Biochemist: The target is a YaiI/YqxD family protein from Coprobacillaceae, possibly a single domain of it: MRILIDGDATPDIEKIAFLCDKYDIKMIVYCDMNHFFDYESVIMCDQGNDSVDYAILKDVKKGDLVITQDYGEAGMLLTKGAIVVHPSGFIIDSNNIDSLLMTRYINGKMRKHQLVKGPKKRTQETRKRFLETIEGIISNEI

The starting binder is a nanobody: QVQLQESGGGLVQAGGSLRLSCAASGSSISNYNSGWYRQAPGKQREFVAISSKDIAVYAGSVKGRFTISRDNAKNTVYLQMNSLEPEDTAVYYCNVGDLDDYYWGQGTQVTVSA

Backbone model:
Amino acid sequence: MRILIDGDATPDIEKIAFLCDKYDIKMIVYCDMNHFFDYESVIMCDQGNDSVDYAILKDVKKGDLVITQDYGEAGMLLTKGAIVVHPSGFIIDSNNIDSLLMTRYINGKMRKHQLVKGPKKRTQETRKRFLETIEGIISNEI
Amino acid sequence: QVQLQESGGGLVQAGGSLRLSCAASGSSISNYNSGWYRQAPGKQREFVAISSKDIAVYAGSVKGRFTISRDNAKNTVYLQMNSLEPEDTAVYYCNVGDLDDYYWGQGTQVTVSA
Repeated sequence: MRILIDGDATPDIEKIAFLCDKYDIKMIVYCDMNHFFDYESVIMCDQGNDSVDYAILKDVKKGDLVITQDYGEAGMLLTKGAIVVHPSGFIIDSNNIDSLLMTRYINGKMRKHQLVKGPKKRTQETRKRFLETIEGIISNEI
Repeated sequence: QVQLQESGGGLVQAGGSLRLSCAASGSSISNYNSGWYRQAPGKQREFVAISSKDIAVYAGSVKGRFTISRDNAKNTVYLQMNSLEPEDTAVYYCNVGDLDDYYWGQGTQVTVSA
């Protein structure tokens, strides 16, 4: 198992890196040229577009762990056999992905008409659950 | 919106088994992730198991002994605990949630005697 990281969009990368070292899991960080990361495996991508997402989709293998909040990307990653986790710690799977896409569409229309609140702030409880979920997935690979 | 009630805890001898249940009411949990956590006296709450539809993952200390499952028709999450050890003594909490909402049960005591 590997963890593929969007260096610009993934919270708590330093803690994820610690977990990867603890369980001897390869972490690959993808970033554009505007950012510098000091990790063992860093892949530099073209600036200013979805090049990081494309590089991850091109490189991903069955059983890899990917963290994303983009449901379109999540759907494609699932078809490639990846394990997909939202930054809240929620595991996205083939069963719940369609419901998530429908909910986002409805909420987008309702926000346009001022019927629902926007996205929630990330809490310390959410952060703890995210890191617990990541550790649980990594530790089961060993 | 969702209320969780754990049951099935109790006193058991080492090597024994228990099955915990977590009944959900208020709304369906079929699209939620499910989890079990535990807290021993004087310790922090620790992860035991998390599942989605497709995967289940376990803490290293319980892997191979515990199994998380659910019955969507009963809106209930389960934890089958086999080969129990005194170190498994704790209050066990279930939770369920999605991106927006996260719910915890009140907990059930599990005590494993030597």

Where do they meet?

Structural biologist: Numbering each chain sequentially, without an antibody scheme, CDR1 and CDR2 lie against the target's loop around F90 to N96. CDR3 reaches target Y71, H86, F90, L100, K120 and R129, while CDR2 and the framework meet the target's C-terminal helix. All structures and binding effects here are computed, and none has been tested experimentally.

Biochemist: The first round changes G to I at position 97, in CDR3. Is that predicted to be a stronger binder than the starting design?

Structural biologist: No, it is predicted to be far weaker. G97 only grazes target F90, and with isoleucine the model cannot place the nanobody reliably. Branching so close to the backbone may be awkward here. Glycine stays.

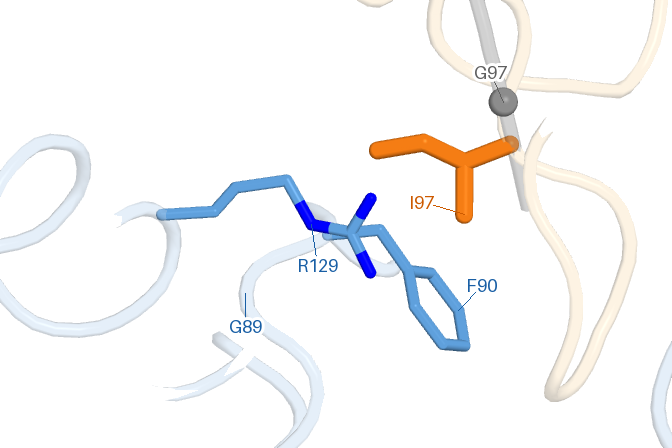
G to I at position 97 near target G89, F90 and R129, with the old side chain gray, the new one orange and target residues blue. Only one of the repeated predictions is pictured each time, with dashes for its possible hydrogen bonds; some don't hold up in repeat predictions, and the text doesn't count them.

Biochemist: With D to E at position 54, in CDR2, is modelled binding tighter or looser?

Structural biologist: Tighter, by prediction. E54 keeps the hydrogen bonds to target S94, adds packing against it, and gains a backbone hydrogen bond to target D93. The longer side chain may fit better, despite D93's like charge. Binder I55 picks up target I83, while binder N31 loses its bond to target N95 and binder D98 eases off target F90. This becomes the best design so far.

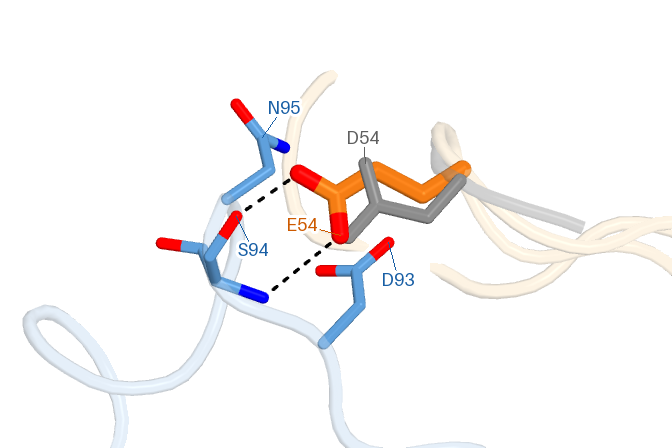
D to E at position 54, with target D93, S94 and N95.

Biochemist: Should N to T at position 31 and N to W at position 33, both in CDR1, go into affinity maturation?

Structural biologist: No, they are predicted to undermine binding badly, and no dependable complex emerges. N31 rests on target N96 and S99. N33 packs against target F90 and I91 and hydrogen-bonds to the I91 backbone. Tryptophan might crowd that spot, but the changes aren't separated.

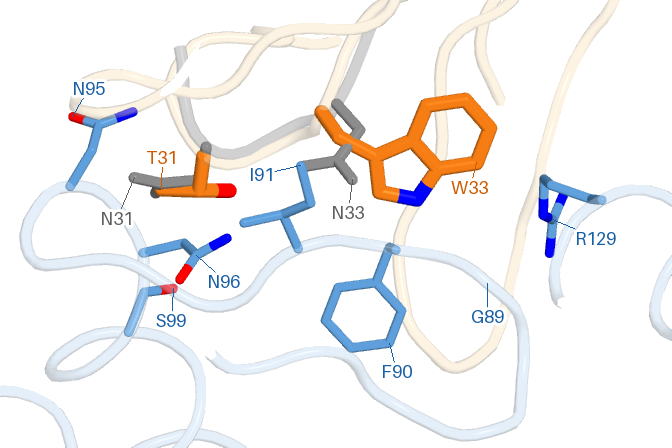
N to T at position 31 and N to W at position 33, near target F90, I91, N96 and S99.

Biochemist: Would S to R at position 52 with Y to L at position 58 be expected to raise or lower binding?

Structural biologist: They are predicted to lower it sharply, and the binding mode becomes uncertain. In CDR2, S52 nestles against target I91 and D93 and hydrogen-bonds to D93, whereas Y58 only skims the C-terminal helix. Arginine may be too large, though either change could contribute.

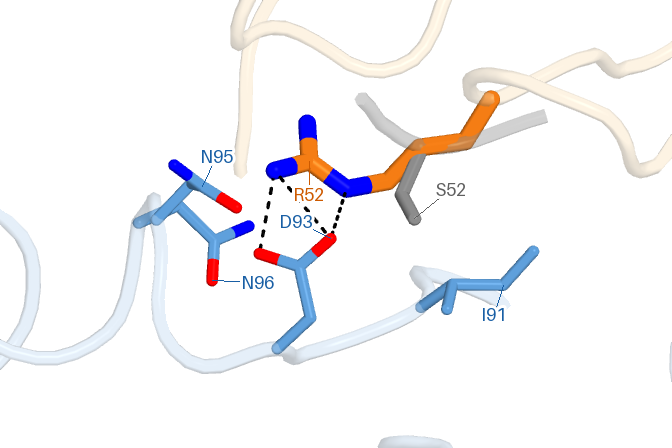
S to R at position 52, with target I91, D93 and N96.

Biochemist: After S to G at position 52 alone, does computed binding go down?

Structural biologist: Yes, the predicted drop is large. Glycine loses the hydrogen bond to target D93 and makes little contact with it or I91. Binder E54 also loses its packing and backbone bond to D93, so serine seems to help seat the loop.

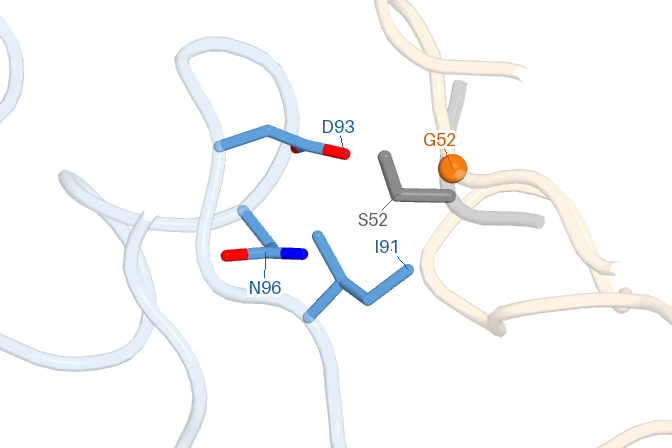
S to G at position 52, beside target I91 and D93.

Biochemist: Is D to W at position 101, in CDR3, expected to give a stronger binder than the best design so far?

Structural biologist: No, a roughly equivalent one in the model. D101 has no consistent target contact, and tryptophan merely brushes target K120, probably burying too little surface to matter. Aspartate stays.

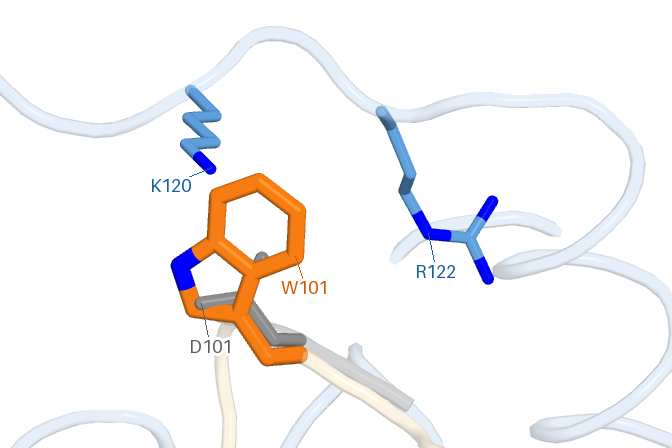
D to W at position 101, near target K120 and R122.

Biochemist: With E to R at position 54 and G to S at position 97, is predicted binding tighter or looser?

Structural biologist: Much looser, as modelled. Arginine might seem suited to target D93, but it only grazes that residue and target L78, G81 and A82, and the bonds to D93 and S94 vanish. Binder I55 loses its packing on target I91. S97, like glycine, hardly meets target F90. The lost contacts point toward position 54, without isolating it.

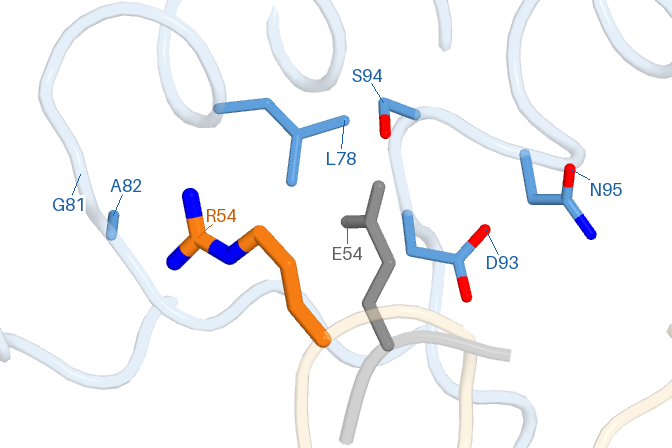
E to R at position 54, with target L78, G81, A82, D93 and S94.

Biochemist: Should S to I at position 52 and D to N at position 98 be carried forward?

Structural biologist: No, they are expected to damage binding severely, and the model finds no convincing arrangement. Isoleucine cannot supply serine's hydrogen bond to target D93. D98, in CDR3, has only glancing contact with target F90, so position 52 is the likelier cause.

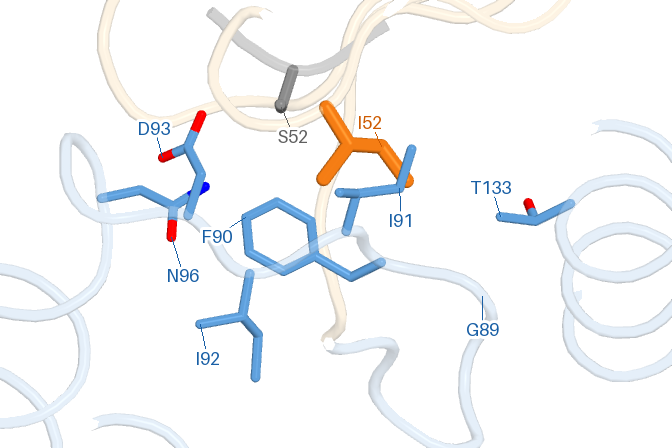
S to I at position 52, laid onto the earlier design's pose, near target I91, D93 and N96.

Biochemist: Is G to P at position 97 predicted to raise or lower binding?

Structural biologist: Lower it greatly, the prediction says, with no reliable placement. Glycine's faint contact with target F90 doesn't explain that. Proline restricts the backbone and removes its amide hydrogen, which could distort CDR3.

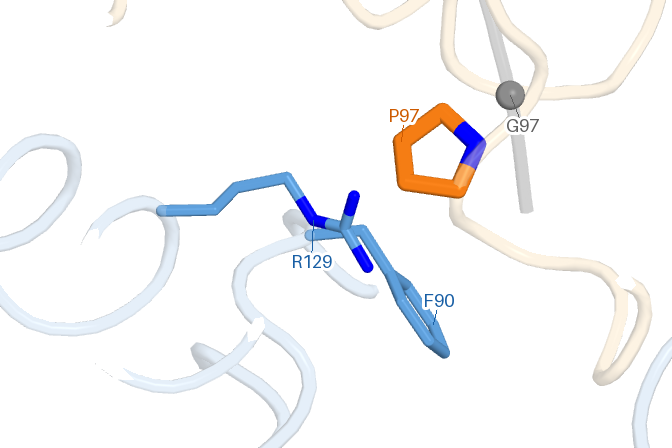
G to P at position 97, near target F90 and R129.

Biochemist: Does modelled binding fall after D to Y at position 101?

Structural biologist: No, predicted binding stays about level. Like tryptophan, tyrosine just skims target K120, where aspartate makes no lasting contact. The position seems peripheral, and the change is left behind.

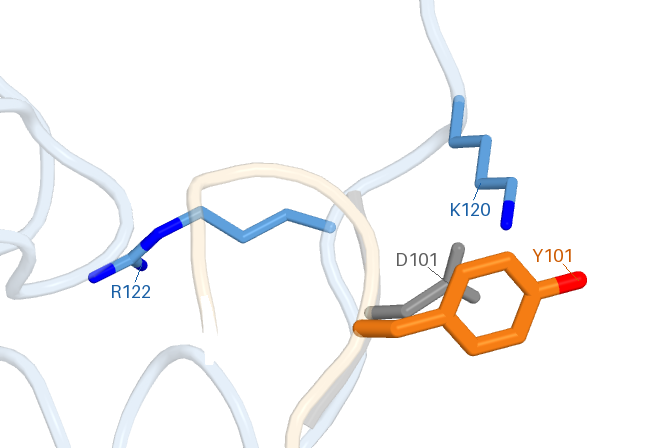
D to Y at position 101, near target K120 and R122.

Biochemist: Is the variant with G to V at position 97 and D to G at position 98 expected to be stronger?

Structural biologist: No, far weaker by prediction. V97 gains packing against target R129, G98 grazes target F90 as aspartate does, and binder I55 loses target I83. Those shifts hardly explain the size of the drop. Valine branches like isoleucine, and glycine could slacken the loop, so either may be responsible.

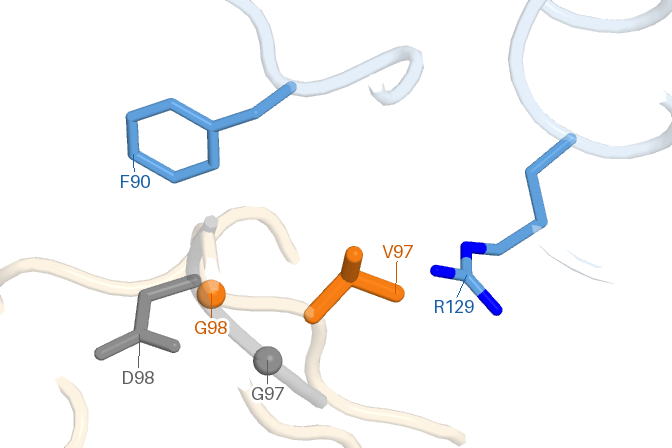
G to V at position 97 and D to G at position 98, with target F90 and R129.

Biochemist: Is the prediction tighter or looser with K to S at position 53 and G to F at position 97?

Structural biologist: Neither; computed affinity roughly matches the best design so far, which stands. In CDR2, S53 keeps lysine's backbone bond to target D93 and packing on target N95. F97 now lies against target F90 and R129, and binder I50 also reaches R129. So position 97 can hold a large side chain, though these extra contacts bring the pair no net gain.

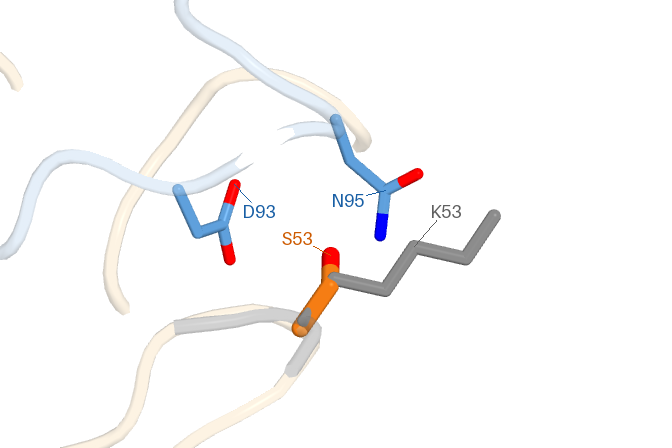
K to S at position 53, with target D93 and N95.

Biochemist: Should N to T at position 31 with D to T at position 98 go into affinity maturation?

Structural biologist: Yes, they are predicted to boost binding, and this becomes the best design so far. T31 keeps asparagine's contacts with target N96 and S99. T98 packs against target F90, which aspartate only brushes, and a methyl-bearing, uncharged side chain plausibly suits that ring. Neither is tried alone, but tolerance of T31 here casts suspicion on W33 in the earlier pair.

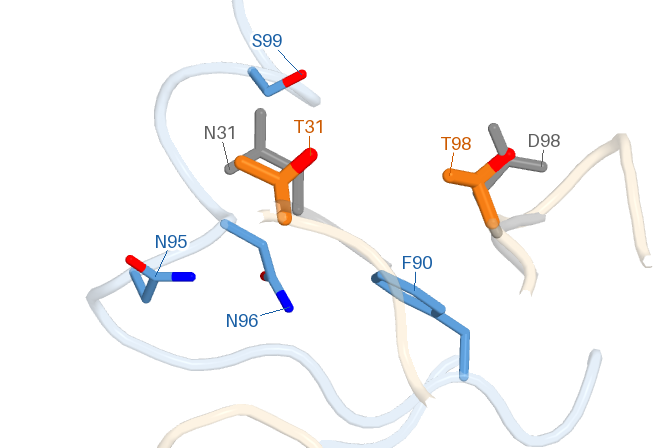
N to T at position 31 and D to T at position 98, with target F90, N96 and S99.

Biochemist: Take N to G at position 33, E to H at 54, L to F at 99 and Y to Q at 102. Would they be expected to raise or lower binding?

Structural biologist: The prediction is a steep fall, with no trustworthy complex. They disturb N33's bond to target I91, E54's bonds to target D93 and S94, L99's packing among target Y71, H86, F90 and L100, and Y102's hydrogen bond and packing with target R129. No single change can be blamed.

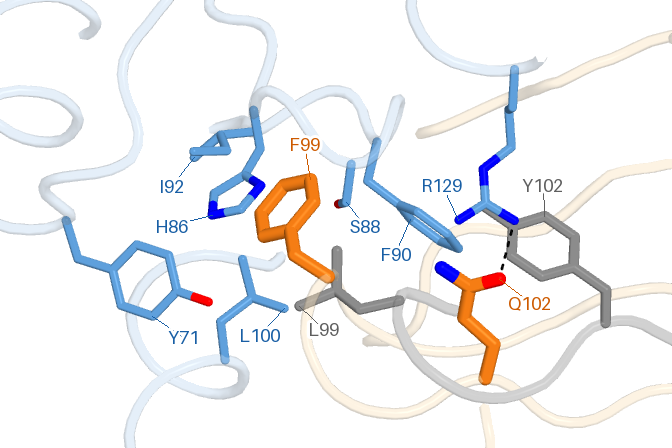
L to F at position 99 and Y to Q at position 102, near target Y71, H86, F90, L100 and R129.

Biochemist: Does computed binding go down with N to T at position 33, I to V at 55, Y to K at 58 and L to F at 99?

Structural biologist: Yes, a long way in the prediction, and the docking is unresolved. Valine shortens a side chain resting on target I83 and I91, while Y58 only grazes target N140. Losing N33's bond or crowding L99's site could matter, but this round and the previous one alter both together.

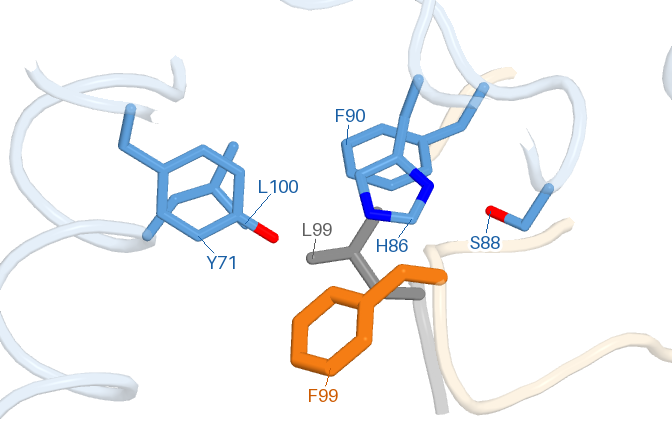
L to F at position 99, among target Y71, H86, F90 and L100.

Biochemist: Are T to S at position 31, N to E at 33, E to Y at 54 and D to Y at 101 expected to give a stronger binder?

Structural biologist: No, a much weaker one is predicted, with no settled position on the target. Serine drops a methyl group near target N96 and S99, and Y101 alone looked neutral earlier. I suspect the charge introduced beside target F90 and I91, or the loss of E54's bonds to target S94.

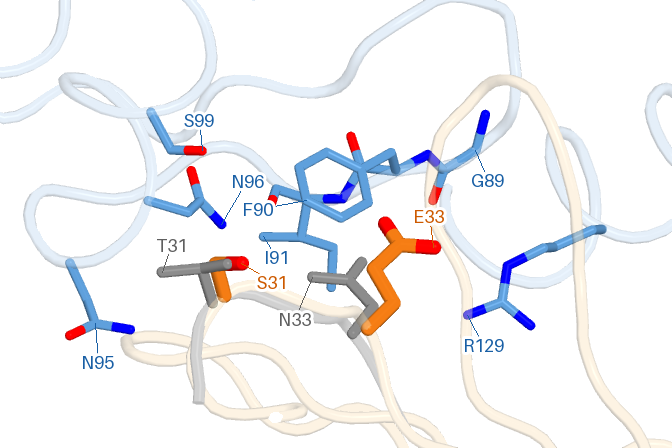
T to S at position 31 and N to E at position 33, laid onto the earlier design's pose, near target F90, I91, N96 and S99.

Biochemist: Is predicted binding tighter or looser with S to D at position 30, Y to L at 32, G to D at 97 and Y to R at 102?

Structural biologist: Neither; modelled affinity is about the same, so none is kept. In CDR1, position 30 retains its backbone bond to target N95, and position 32 still skims target F90. D97 forms a salt bridge with target R129, but R102 trades tyrosine's hydrogen bond for a like charge beside that arginine. The effects may cancel. Binder Y37 also gains target E132 as binder F47 loses it.

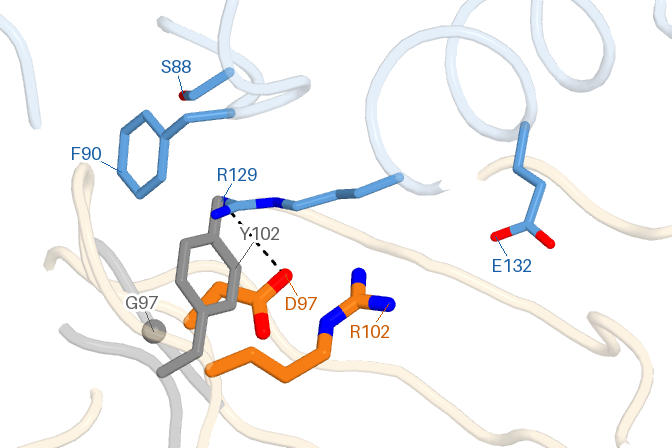
G to D at position 97 and Y to R at position 102, with target F90, R129 and E132.

Biochemist: Should K to N at position 53, G to F at 97, L to P at 99 and Y to D at 102 be carried forward?

Structural biologist: Yes, together they are predicted to improve binding. N53 preserves the contacts with target D93 and N95. F97 packs against target G89, F90 and R129, and D102 replaces tyrosine's contacts with a salt bridge to R129. P99 loses target Y71 but keeps H86, F90 and L100, perhaps stiffening the loop. Binder A56 gains a backbone bond to target N140, while binder S30 loses its own to target N95. F97 brought no gain in its earlier pairing, so the credit belongs to the combination.

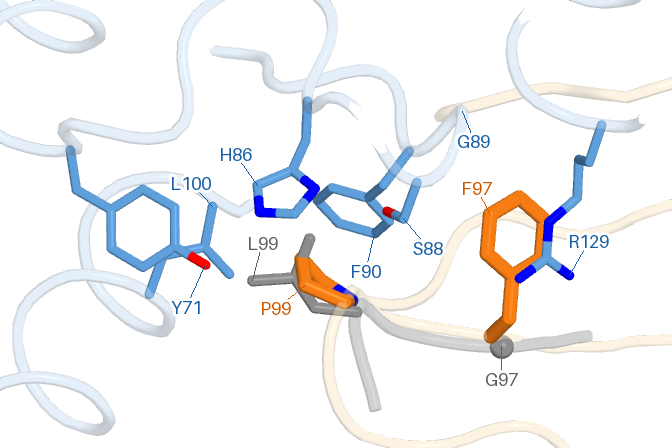
G to F at position 97 and L to P at position 99, with target H86, G89, F90, L100 and R129.

Biochemist: Which design is best overall?

Structural biologist: That one, with T31, N53, E54, F97, T98, P99 and D102 differing from the start. It is predicted to bind far better than the starting design, through a confidently modelled interface: QVQLQESGGGLVQAGGSLRLSCAASGSSISTYNSGWYRQAPGKQREFVAISSNEIAVYAGSVKGRFTISRDNAKNTVYLQMNSLEPEDTAVYYCNVFTPDDDYWGQGTQVTVSA

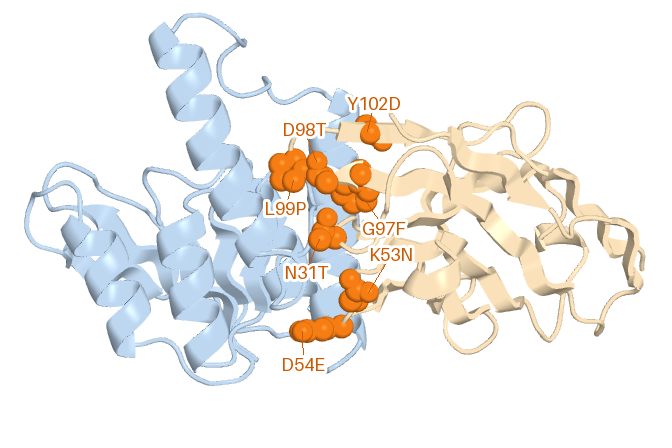
The whole final complex, with the target pale blue, the binder pale orange and side chains that differ from the start as orange spheres.

Biochemist: What does this target want from a binder?

Structural biologist: The predictions favor hydrogen bonding along its I91 to S94 stretch: a small hydroxyl at binder position 52, glutamate at 54, and probably asparagine at 33, though that is never varied alone. Position 53 bonds through its backbone and accepts several side chains.

They also favor nonpolar cover for target F90, from binder F97, T98 and P99, with binder I55 on target I83 and I91 and binder V57 on the C-terminal helix. An acidic partner for target R129, as at binder position 102, appears helpful in combination. Aromatics at binder position 101 add nothing evident.

The predictions argue against replacing the binder's S52 and against isoleucine or proline at 97. Less certainly, because other changes come with them, they disfavor valine at 97, arginine or aromatics at 54, and phenylalanine at 99.